The target is a phosphohistidine phosphatase from Cytophagia, possibly a single domain of the protein: MVRNLLLIRHAEAEFPSERKRDFDRNLTPNGQNQGIILASYLKELPFELDAIYHSPSKRTLQTSQFILDTLNKVPRMMDAEELYEATGNLMRAFVNRMDDNFKNVAIVAHNPGIAELHNYLTRKFESYSPSTCSWLEGEFESWSHITENSFTERDFYYPGQIG

The starting binder is a nanobody (VHH) of 125 residues: DVQLVESGGGSVQAGGSLRLSCAASGKTFDELKMGWFRQAPGKEREGVAAGAARTGSTYYADSVKGRFTVSLDNAENTVYLQMNSLKPEDTALYYCAAIPYGGRGLLSPEYWEYWGQGTQVTVSS

Folding the sequences together gives this model.
């Protein structure tokens, strides 16, 4: 069974501030534009998303909302507390336990955990600037079957490339 | 800084085959996504097929799936389009295109940065 996994770092967010919790940082105006463009890119992919799991922080929610607003078929969108600034190992455990009824899944989360997860799944290092998306493809019956290097990087997108 | 030169176009009867080539210079294939697009008279340019040498991934328009195959030769910096079971509706000017790896484009022509001059393919009944 072919399964698609999109690993997405949230779009550009406000700098940290003592007057606002990290959890509550908004996307910048540039980050909002990045979210719009990211959603357009996702619309071109040759599969429909079944689910979006996002970290519950404001910046990951806002990024996910642009995706949801743009897609023709609306995936289920769910927040997942364990993704909030999770390590790569914690994200790997999360992926391992995802619902097998969802074949095509996006995760919207944070560095450095998202990059660490990418490396584990593909044995390739990719730098995740804000609003980066990698499309990973694996062939297995259950998310519980994921292992080191069990995914192929099909495509990789980040803002600032022309085209 | 990327230059693309297509070749291999021509005329063929329906059911026949052609192989298009596109040589790239200026960047290596690990730095690029490569694509094939076409434009028939009176129609908009449309994506046909694309591939990335870095990943081995290929993508096809529904109208050509099972008939066309993209392949990439890293040593020659050349992408190929093998076109089999050709139909009159495949008649078009075929373009090679490229975009930096990590760029947005898949099969939509809108975001592709570098373009060849095109090679004509004519399929007669």
């Amino acid at each position: 069974m072919v399964r698609n996994l999109l690993l997405i770092r949230h779009a550009e967010a406000e700098f940290p501030s003592e007057r606002k919790r990290d959890f509550d940082r908004n996307l910048t105006p540039n980050g909002q534009n990045q979210g719009i463009i990211l959603a357009s890119y996702l619309k071109e992919l040759p599969f429909e998303l079944d689910a979006i799991y996002h970290s519950p922080s404001k910046r990951t929610l806002q990024t996910s909302q642009f995706i949801l607003d743009t897609l023709n078929k609306v995936p289920r969108m769910m927040d997942a507390e364990e993704l909030y600034e999770a390590t790569g190992n914690l994200m790997r455990a999360f992926v391992n336990r995802m619902d097998d009824n969802f074949k095509n899944v996006a995760i919207v989360a944070h560095n450095p955990g998202i990059a660490e997860l990418h490396n584990y799944l593909t044995r390739k290092f990719e730098s995740y600037s804000p609003s980066t998306c990698s499309w990973l493809e694996g062939e297995f019956e259950s998310w519980s079957h994921i292992t080191e290097n069990s995914f192929t990087e099909r495509d990789f997108y980040y803002p600032g490339q022309i085209g | 800084d990327v230059q693309l030169v297509e070749s291999g176009g021509g005329s063929v009867q329906a059911g026949g085959s052609l192989r298009l080539s596109c040589a790239a210079s200026g960047k290596t294939f690990d730095e690029l996504k490569m694509g094939w697009f076409r434009q028939a008279p009176g129609k908009e340019r449309e994506g046909v097929a694309a591939g990335a040498a870095r990943t081995g991934s290929t993508y096809y328009a529904d109208s050509v799936k099972g008939r066309f195959t993209v392949s990439l030769d890293n040593a020659e910096n050349t992408v190929y389009l093998q076109m089999n079971s050709l139909k009159p509706e495949d008649t078009a000017l075929y373009y090679c295109a490229a975009i930096p790896y990590g760029g947005r484009g898949l099969l939509s022509p809108e975001y592709w940065e570098y373009w060849g001059q095109g090679t004509q393919v004519t399929v007669s009944s």

The site on the target combines a helical patch (I37, S40, Y41 and E44), strand residues (W135 and T152 through Y157) and loop residues (L45, K124, E126, Y158 and Q161). Numbering runs sequentially along each chain and follows no antibody scheme. All structures here are models, and every statement about binding is a prediction drawn from them, with nothing measured.

From the binder's CDR1, K33 forms a salt bridge with target D155. In CDR2, R54 pairs with target E126, while S57, T58 and Y59 gather around target R154. CDR3 runs from Y101, against target F156, to R104 and L106 on the helical patch. Each variant is compared with the parent sequence, meaning the best design so far.

G105D is predicted to diminish binding sharply. The binder's G105, in CDR3, only grazes target E44, and with aspartate there the model cannot place the nanobody reliably. A negative charge beside E44 could be repelled, or the loop may need glycine's freedom to bend. The change is dropped.

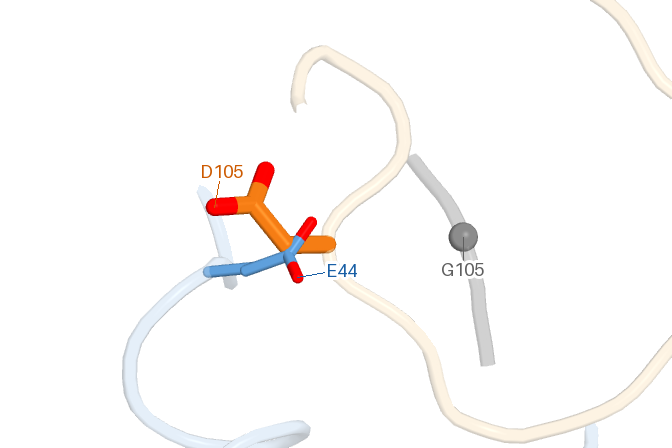
G105D near target E44, overlaid on the parent's pose, with the old residue in gray, the new in orange and the target in blue. These views use one predicted model apiece and draw its polar contacts as dashes; only those that persist from model to model count as bonds in the text.

R104W is expected to reduce affinity greatly. In the parent, this CDR3 arginine lies against target I37, Y41 and Y157 and hydrogen-bonds to S40, whereas the tryptophan variant has no dependable binding mode. Aromatic neighbors might seem to invite another ring, but a rigid indole probably cannot imitate a long, flexible chain with a polar tip.

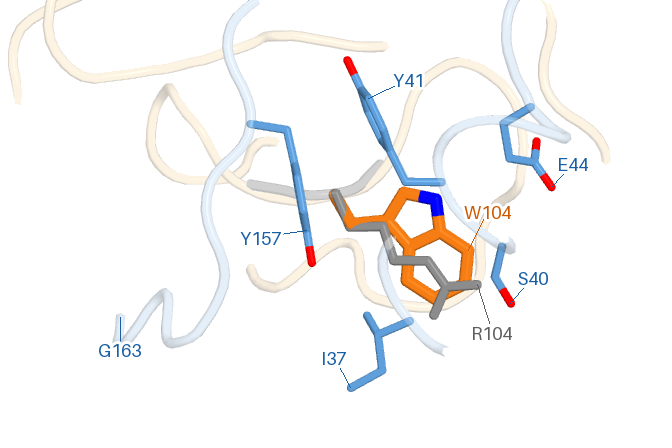
R104W among target I37, S40, Y41, E44 and Y157.

The double change S57A/G102F is predicted to diminish binding severely, and leaves the complex uncertain. The binder's S57 hydrogen-bonds to target R154 and rests against it, and alanine lacks its hydroxyl. G102, in CDR3, makes backbone-to-backbone hydrogen bonds with target F156 and Y158, a close approach that may leave no room for a ring. This variant cannot separate the two effects.

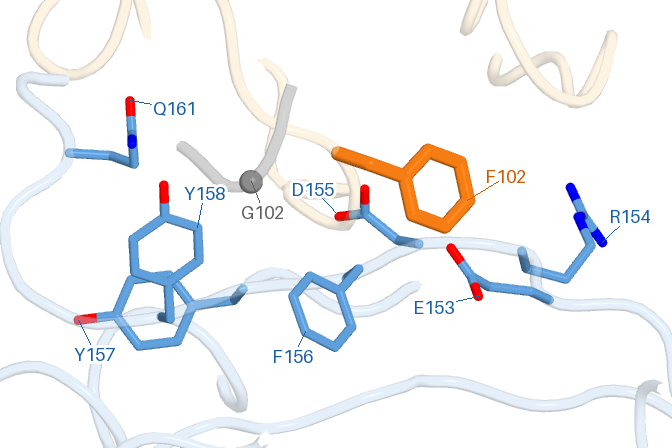
G102F overlaid on the parent's pose, beside target E153 through Y158 and Q161.

With G105N/W112Y, affinity is expected to fall steeply, and no convincing arrangement of the two proteins emerges. Both positions are in CDR3, where G105 skims target E44 and W112 has no lasting target contact. Asparagine is neutral, so if position 105 is responsible, lost space or flexibility would explain this result and G105D better than charge alone. The change at 112 could also disturb the loop's support.

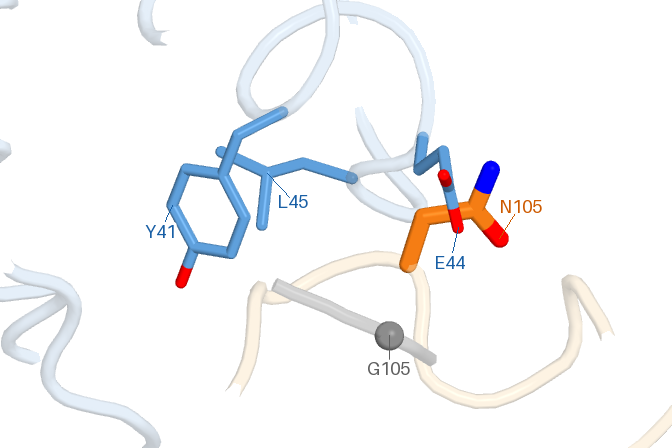
G105N overlaid on the parent's pose, near target Y41, E44 and L45.

E31S/G103H is predicted to boost binding substantially. Position 31, in CDR1, makes no steady contact as either glutamate or serine. In CDR3, G103 only brushes target F156, Y157 and Q161, while the new histidine settles against Y158. Elsewhere, the binder's Y59 gains contact with target R154 and L106 with D155, and T55 loses its contact with E153.

Ring-to-ring packing at 103 is a plausible source of the gain, but removing a negative charge near a site rich in acidic residues could also help, and neither change is tested alone. Both are carried forward in the new parent sequence.

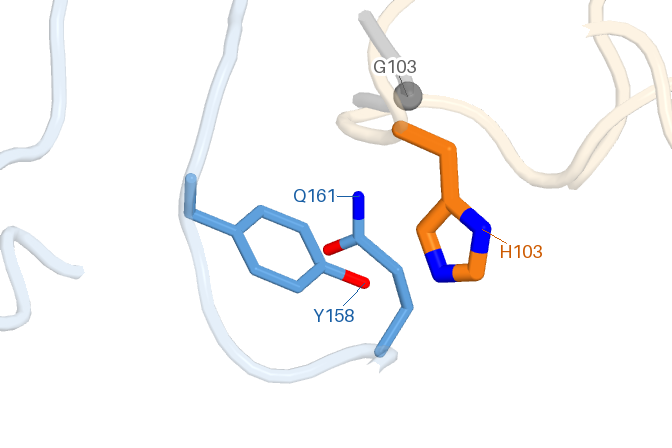
G103H beside target Y158 and Q161.

On this new background, L106S is expected to reduce affinity drastically. The CDR3 leucine sits against target L45 and D155, spanning the end of the helical patch and the strand. With serine, the model finds no trustworthy complex. A small polar side chain presumably cannot supply the nonpolar surface that leucine offers to L45.

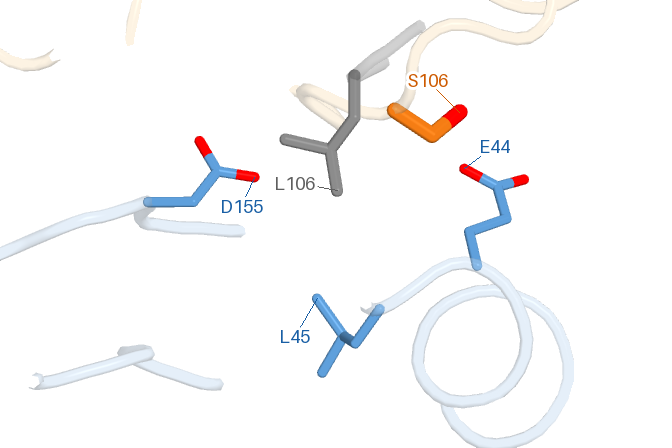
L106S overlaid on the parent's pose, with target E44, L45 and D155.

For R54M/Y101L, the prediction is greatly diminished binding, with the nanobody's position unresolved. Methionine cannot maintain the salt bridge between the binder's R54 and target E126. Leucine lacks both the hydroxyl with which Y101 can hydrogen-bond to target E153 and the ring that lies against F156. Either loss, or both, could account for the result.

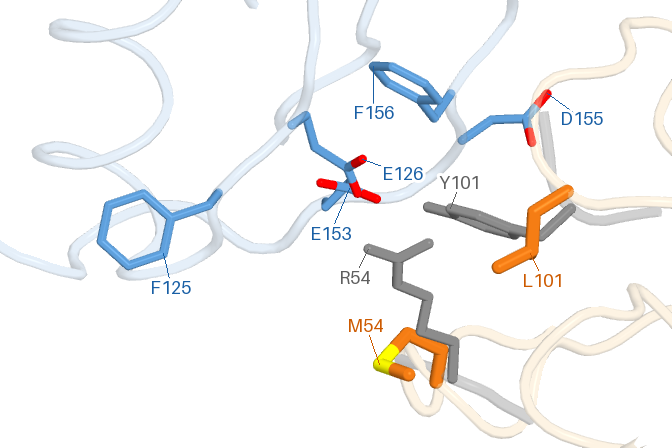
R54M/Y101L overlaid on the parent's pose, with target F125, E126, E153, D155 and F156.

R104N/Y111D is expected to reduce affinity heavily, and yields no reliable model of the interface. In the parent, R104 hydrogen-bonds to target S40 and lies along Y41 and Y157, while Y111, also in CDR3, leans on target E44. Asparagine is polar but may be too short to replace arginine, and aspartate at 111 would bring like charges together. The share of each change is unknown.

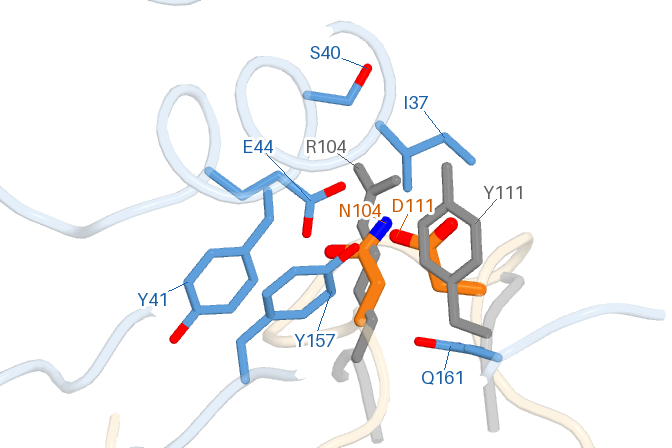
R104N/Y111D with target I37, S40, Y41, E44, Y157 and Q161.

Y101N is predicted to diminish binding markedly. The parent's tyrosine reaches target E153 with a hydrogen bond while covering F156, and the asparagine variant lacks a well-defined pose. Asparagine can donate hydrogen bonds, but it has neither the length nor the aromatic face. This suggests that polarity alone is insufficient at 101.

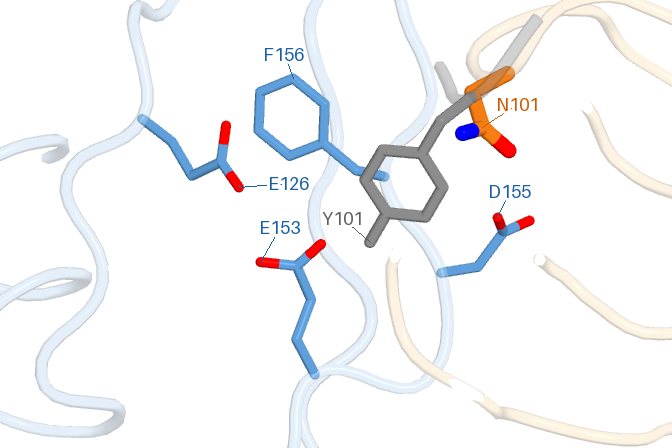
Y101N near target E126, E153, D155 and F156.

S57K is expected to reduce affinity by a wide margin. The small CDR2 serine fits against target R154 and hydrogen-bonds to its backbone and side chain, but with lysine the docking becomes uncertain. A long, positively charged residue probably crowds this spot and may repel the arginine.

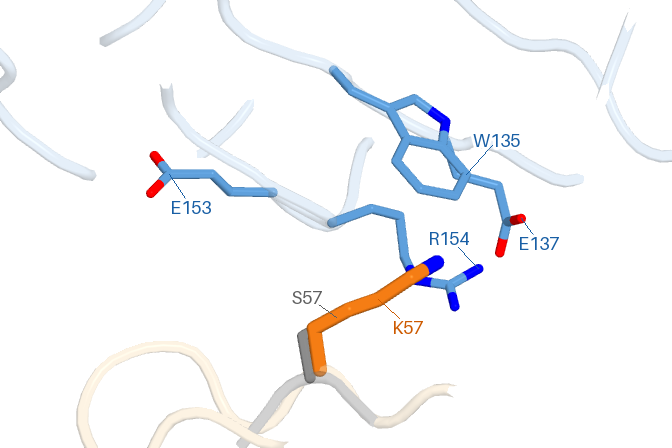
S57K overlaid on the parent's pose, near target W135, E137, E153 and R154.

Combining S57G/G102D is predicted to diminish binding strongly, and no credible interface remains to inspect. Glycine at 57 removes the side chain that engages target R154. Aspartate at 102 adds bulk and charge where the binder's backbone hydrogen-bonds to that of target Y158. This pair alone does not show which change matters.

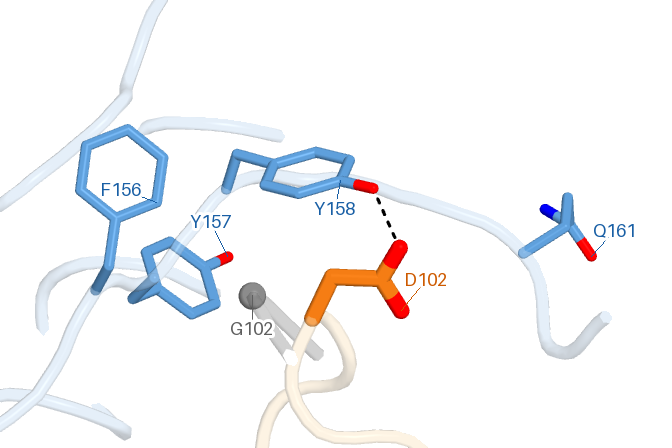
G102D beside target F156, Y157, Y158 and Q161.

G102L/H103T is expected to bring a large reduction in affinity, with the binding mode again in doubt. These neighboring CDR3 residues both meet target Y158 in the parent, G102 through its backbone and H103 through packing. Leucine may obstruct the backbone pairing and threonine gives up the ring, though their effects cannot be told apart here.

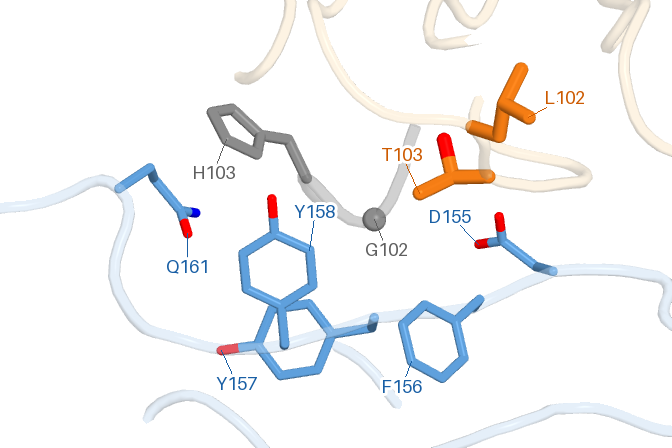
G102L/H103T overlaid on the parent's pose, along target D155 through Y158 and Q161.

R54L is predicted to diminish binding dramatically. The CDR2 arginine forms a salt bridge with target E126, and with leucine in its place the model cannot settle on a complex. Since position 54 changes alone, this is more direct evidence than R54M/Y101L that a nonpolar residue is a poor substitute, most likely because the charge pair is lost.

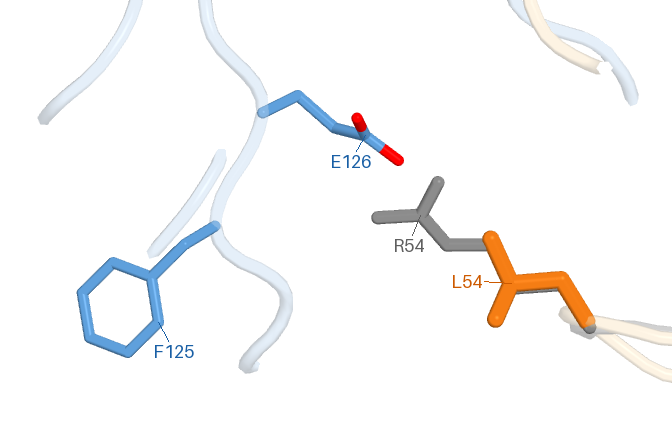
R54L overlaid on the parent's pose, beside target F125 and E126.

T58E is expected to reduce affinity, though less than the preceding changes. This CDR2 position hydrogen-bonds to target R154 through its backbone, and glutamate preserves that bond. The binder's T55 even regains contact with target E153, so the contacts do not explain the decline. One possibility is that threonine, a branched residue suited to extended backbones, supports the local shape better. T58 stays.

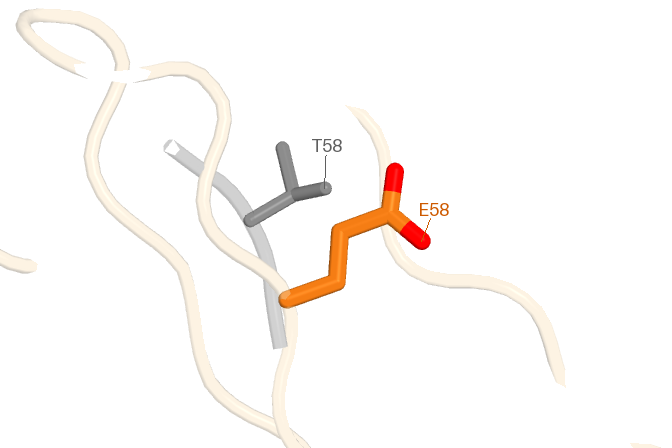
T58E, with no target residue near enough to be drawn.

G102V is predicted to diminish binding profoundly. The parent's glycine pairs its backbone with that of target Y158, while the valine variant cannot be positioned with confidence. This isolated change agrees with the combinations containing phenylalanine, aspartate or leucine at 102. Together they suggest that the close approach needs glycine's small size or its unusual backbone freedom.

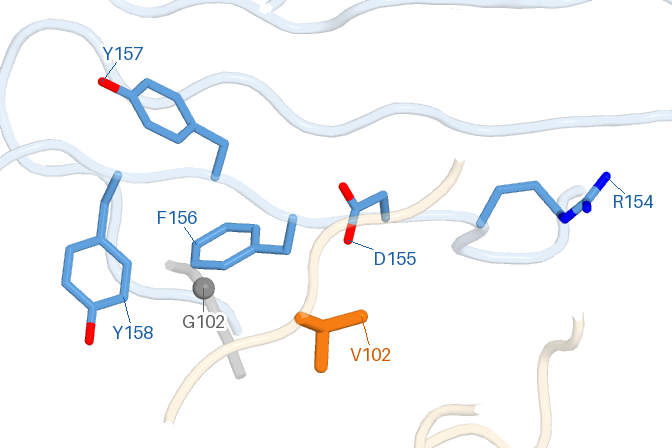
G102V overlaid on the parent's pose, along target R154 through Y158.

K33R is expected to reduce affinity sharply. The CDR1 lysine forms a salt bridge with target D155, and although arginine keeps the positive charge, it gives no dependable complex. The broad, flat guanidinium group may not fit where lysine's compact amine does, so shape seems to matter as well as charge.

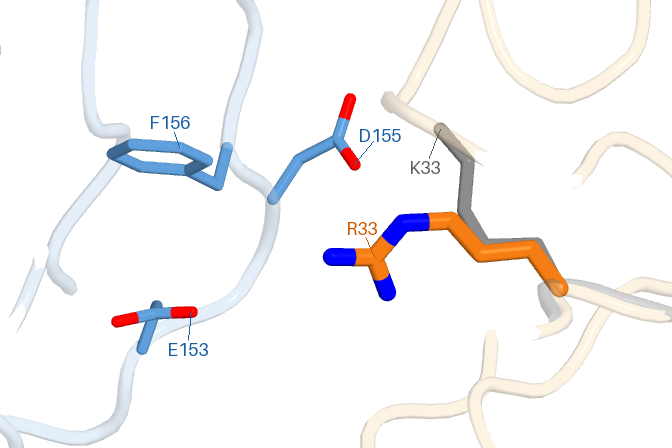
K33R overlaid on the parent's pose, near target E153, D155 and F156.

S57G on its own is predicted to boost binding. Serine's hydrogen bonds to target R154 disappear, and glycine only lightly touches T152, E153 and R154. The binder's Y59 gives up its packing and backbone hydrogen bond with R154 and instead lies against target D155, while L106 gains contact with target Y41 and E44.

Removing the side chain may let the nanobody seat itself better, which would also fit the poor result with bulky lysine. The serine's hydrogen bonds appear dispensable, and G102D now looks the likely cause of the loss in S57G/G102D. S57G is kept.

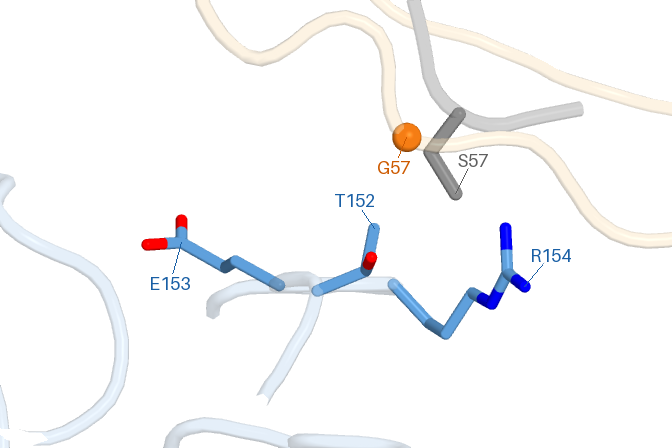
S57G beside target T152, E153 and R154.

The best design overall is E31S/S57G/G103H, which has a confidently modeled interface and is expected to have much higher affinity than the starting nanobody: DVQLVESGGGSVQAGGSLRLSCAASGKTFDSLKMGWFRQAPGKEREGVAAGAARTGGTYYADSVKGRFTVSLDNAENTVYLQMNSLKPEDTALYYCAAIPYGHRGLLSPEYWEYWGQGTQVTVSS

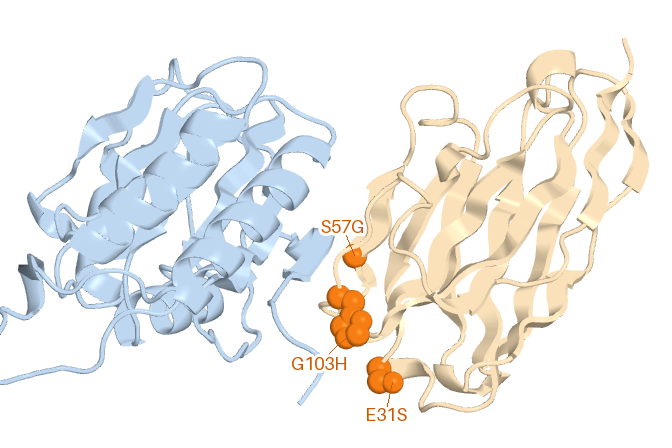
The final complex, with the target in pale blue, the binder in pale orange and side chains that differ from the start as orange spheres.

For this target, the predictions favor positive partners for its acidic residues: lysine at binder position 33 for D155, and arginine at 54 for E126. They also favor arginine at 104, which in the final model hydrogen-bonds to target S40, lies against Y41 and Y157, and forms a salt bridge with E44. Tyrosine suits 101, meeting both E153 and F156, and leucine suits 106, nestled among Y41, E44, L45 and D155. The binder's Y59 adds packing against target W135 and D155.

Along the target's strand, the models prefer close backbone contact, with glycine at 102 pairing with Y158, threonine at 58 bonding to R154, and glycine at 57 leaving room. Glycine is also the safest choice at 105. Serine at 31 and histidine at 103 are supported only as a pair, and H103's packing on Y158 is not among the final model's steady contacts. The predictions argue against side chains at 102, bulk or positive charge at 57, acidic residues at 58 or 105, nonpolar replacements at 54, small polar ones at 101 or 106, tryptophan at 104, and even the conservative exchange of lysine for arginine at 33.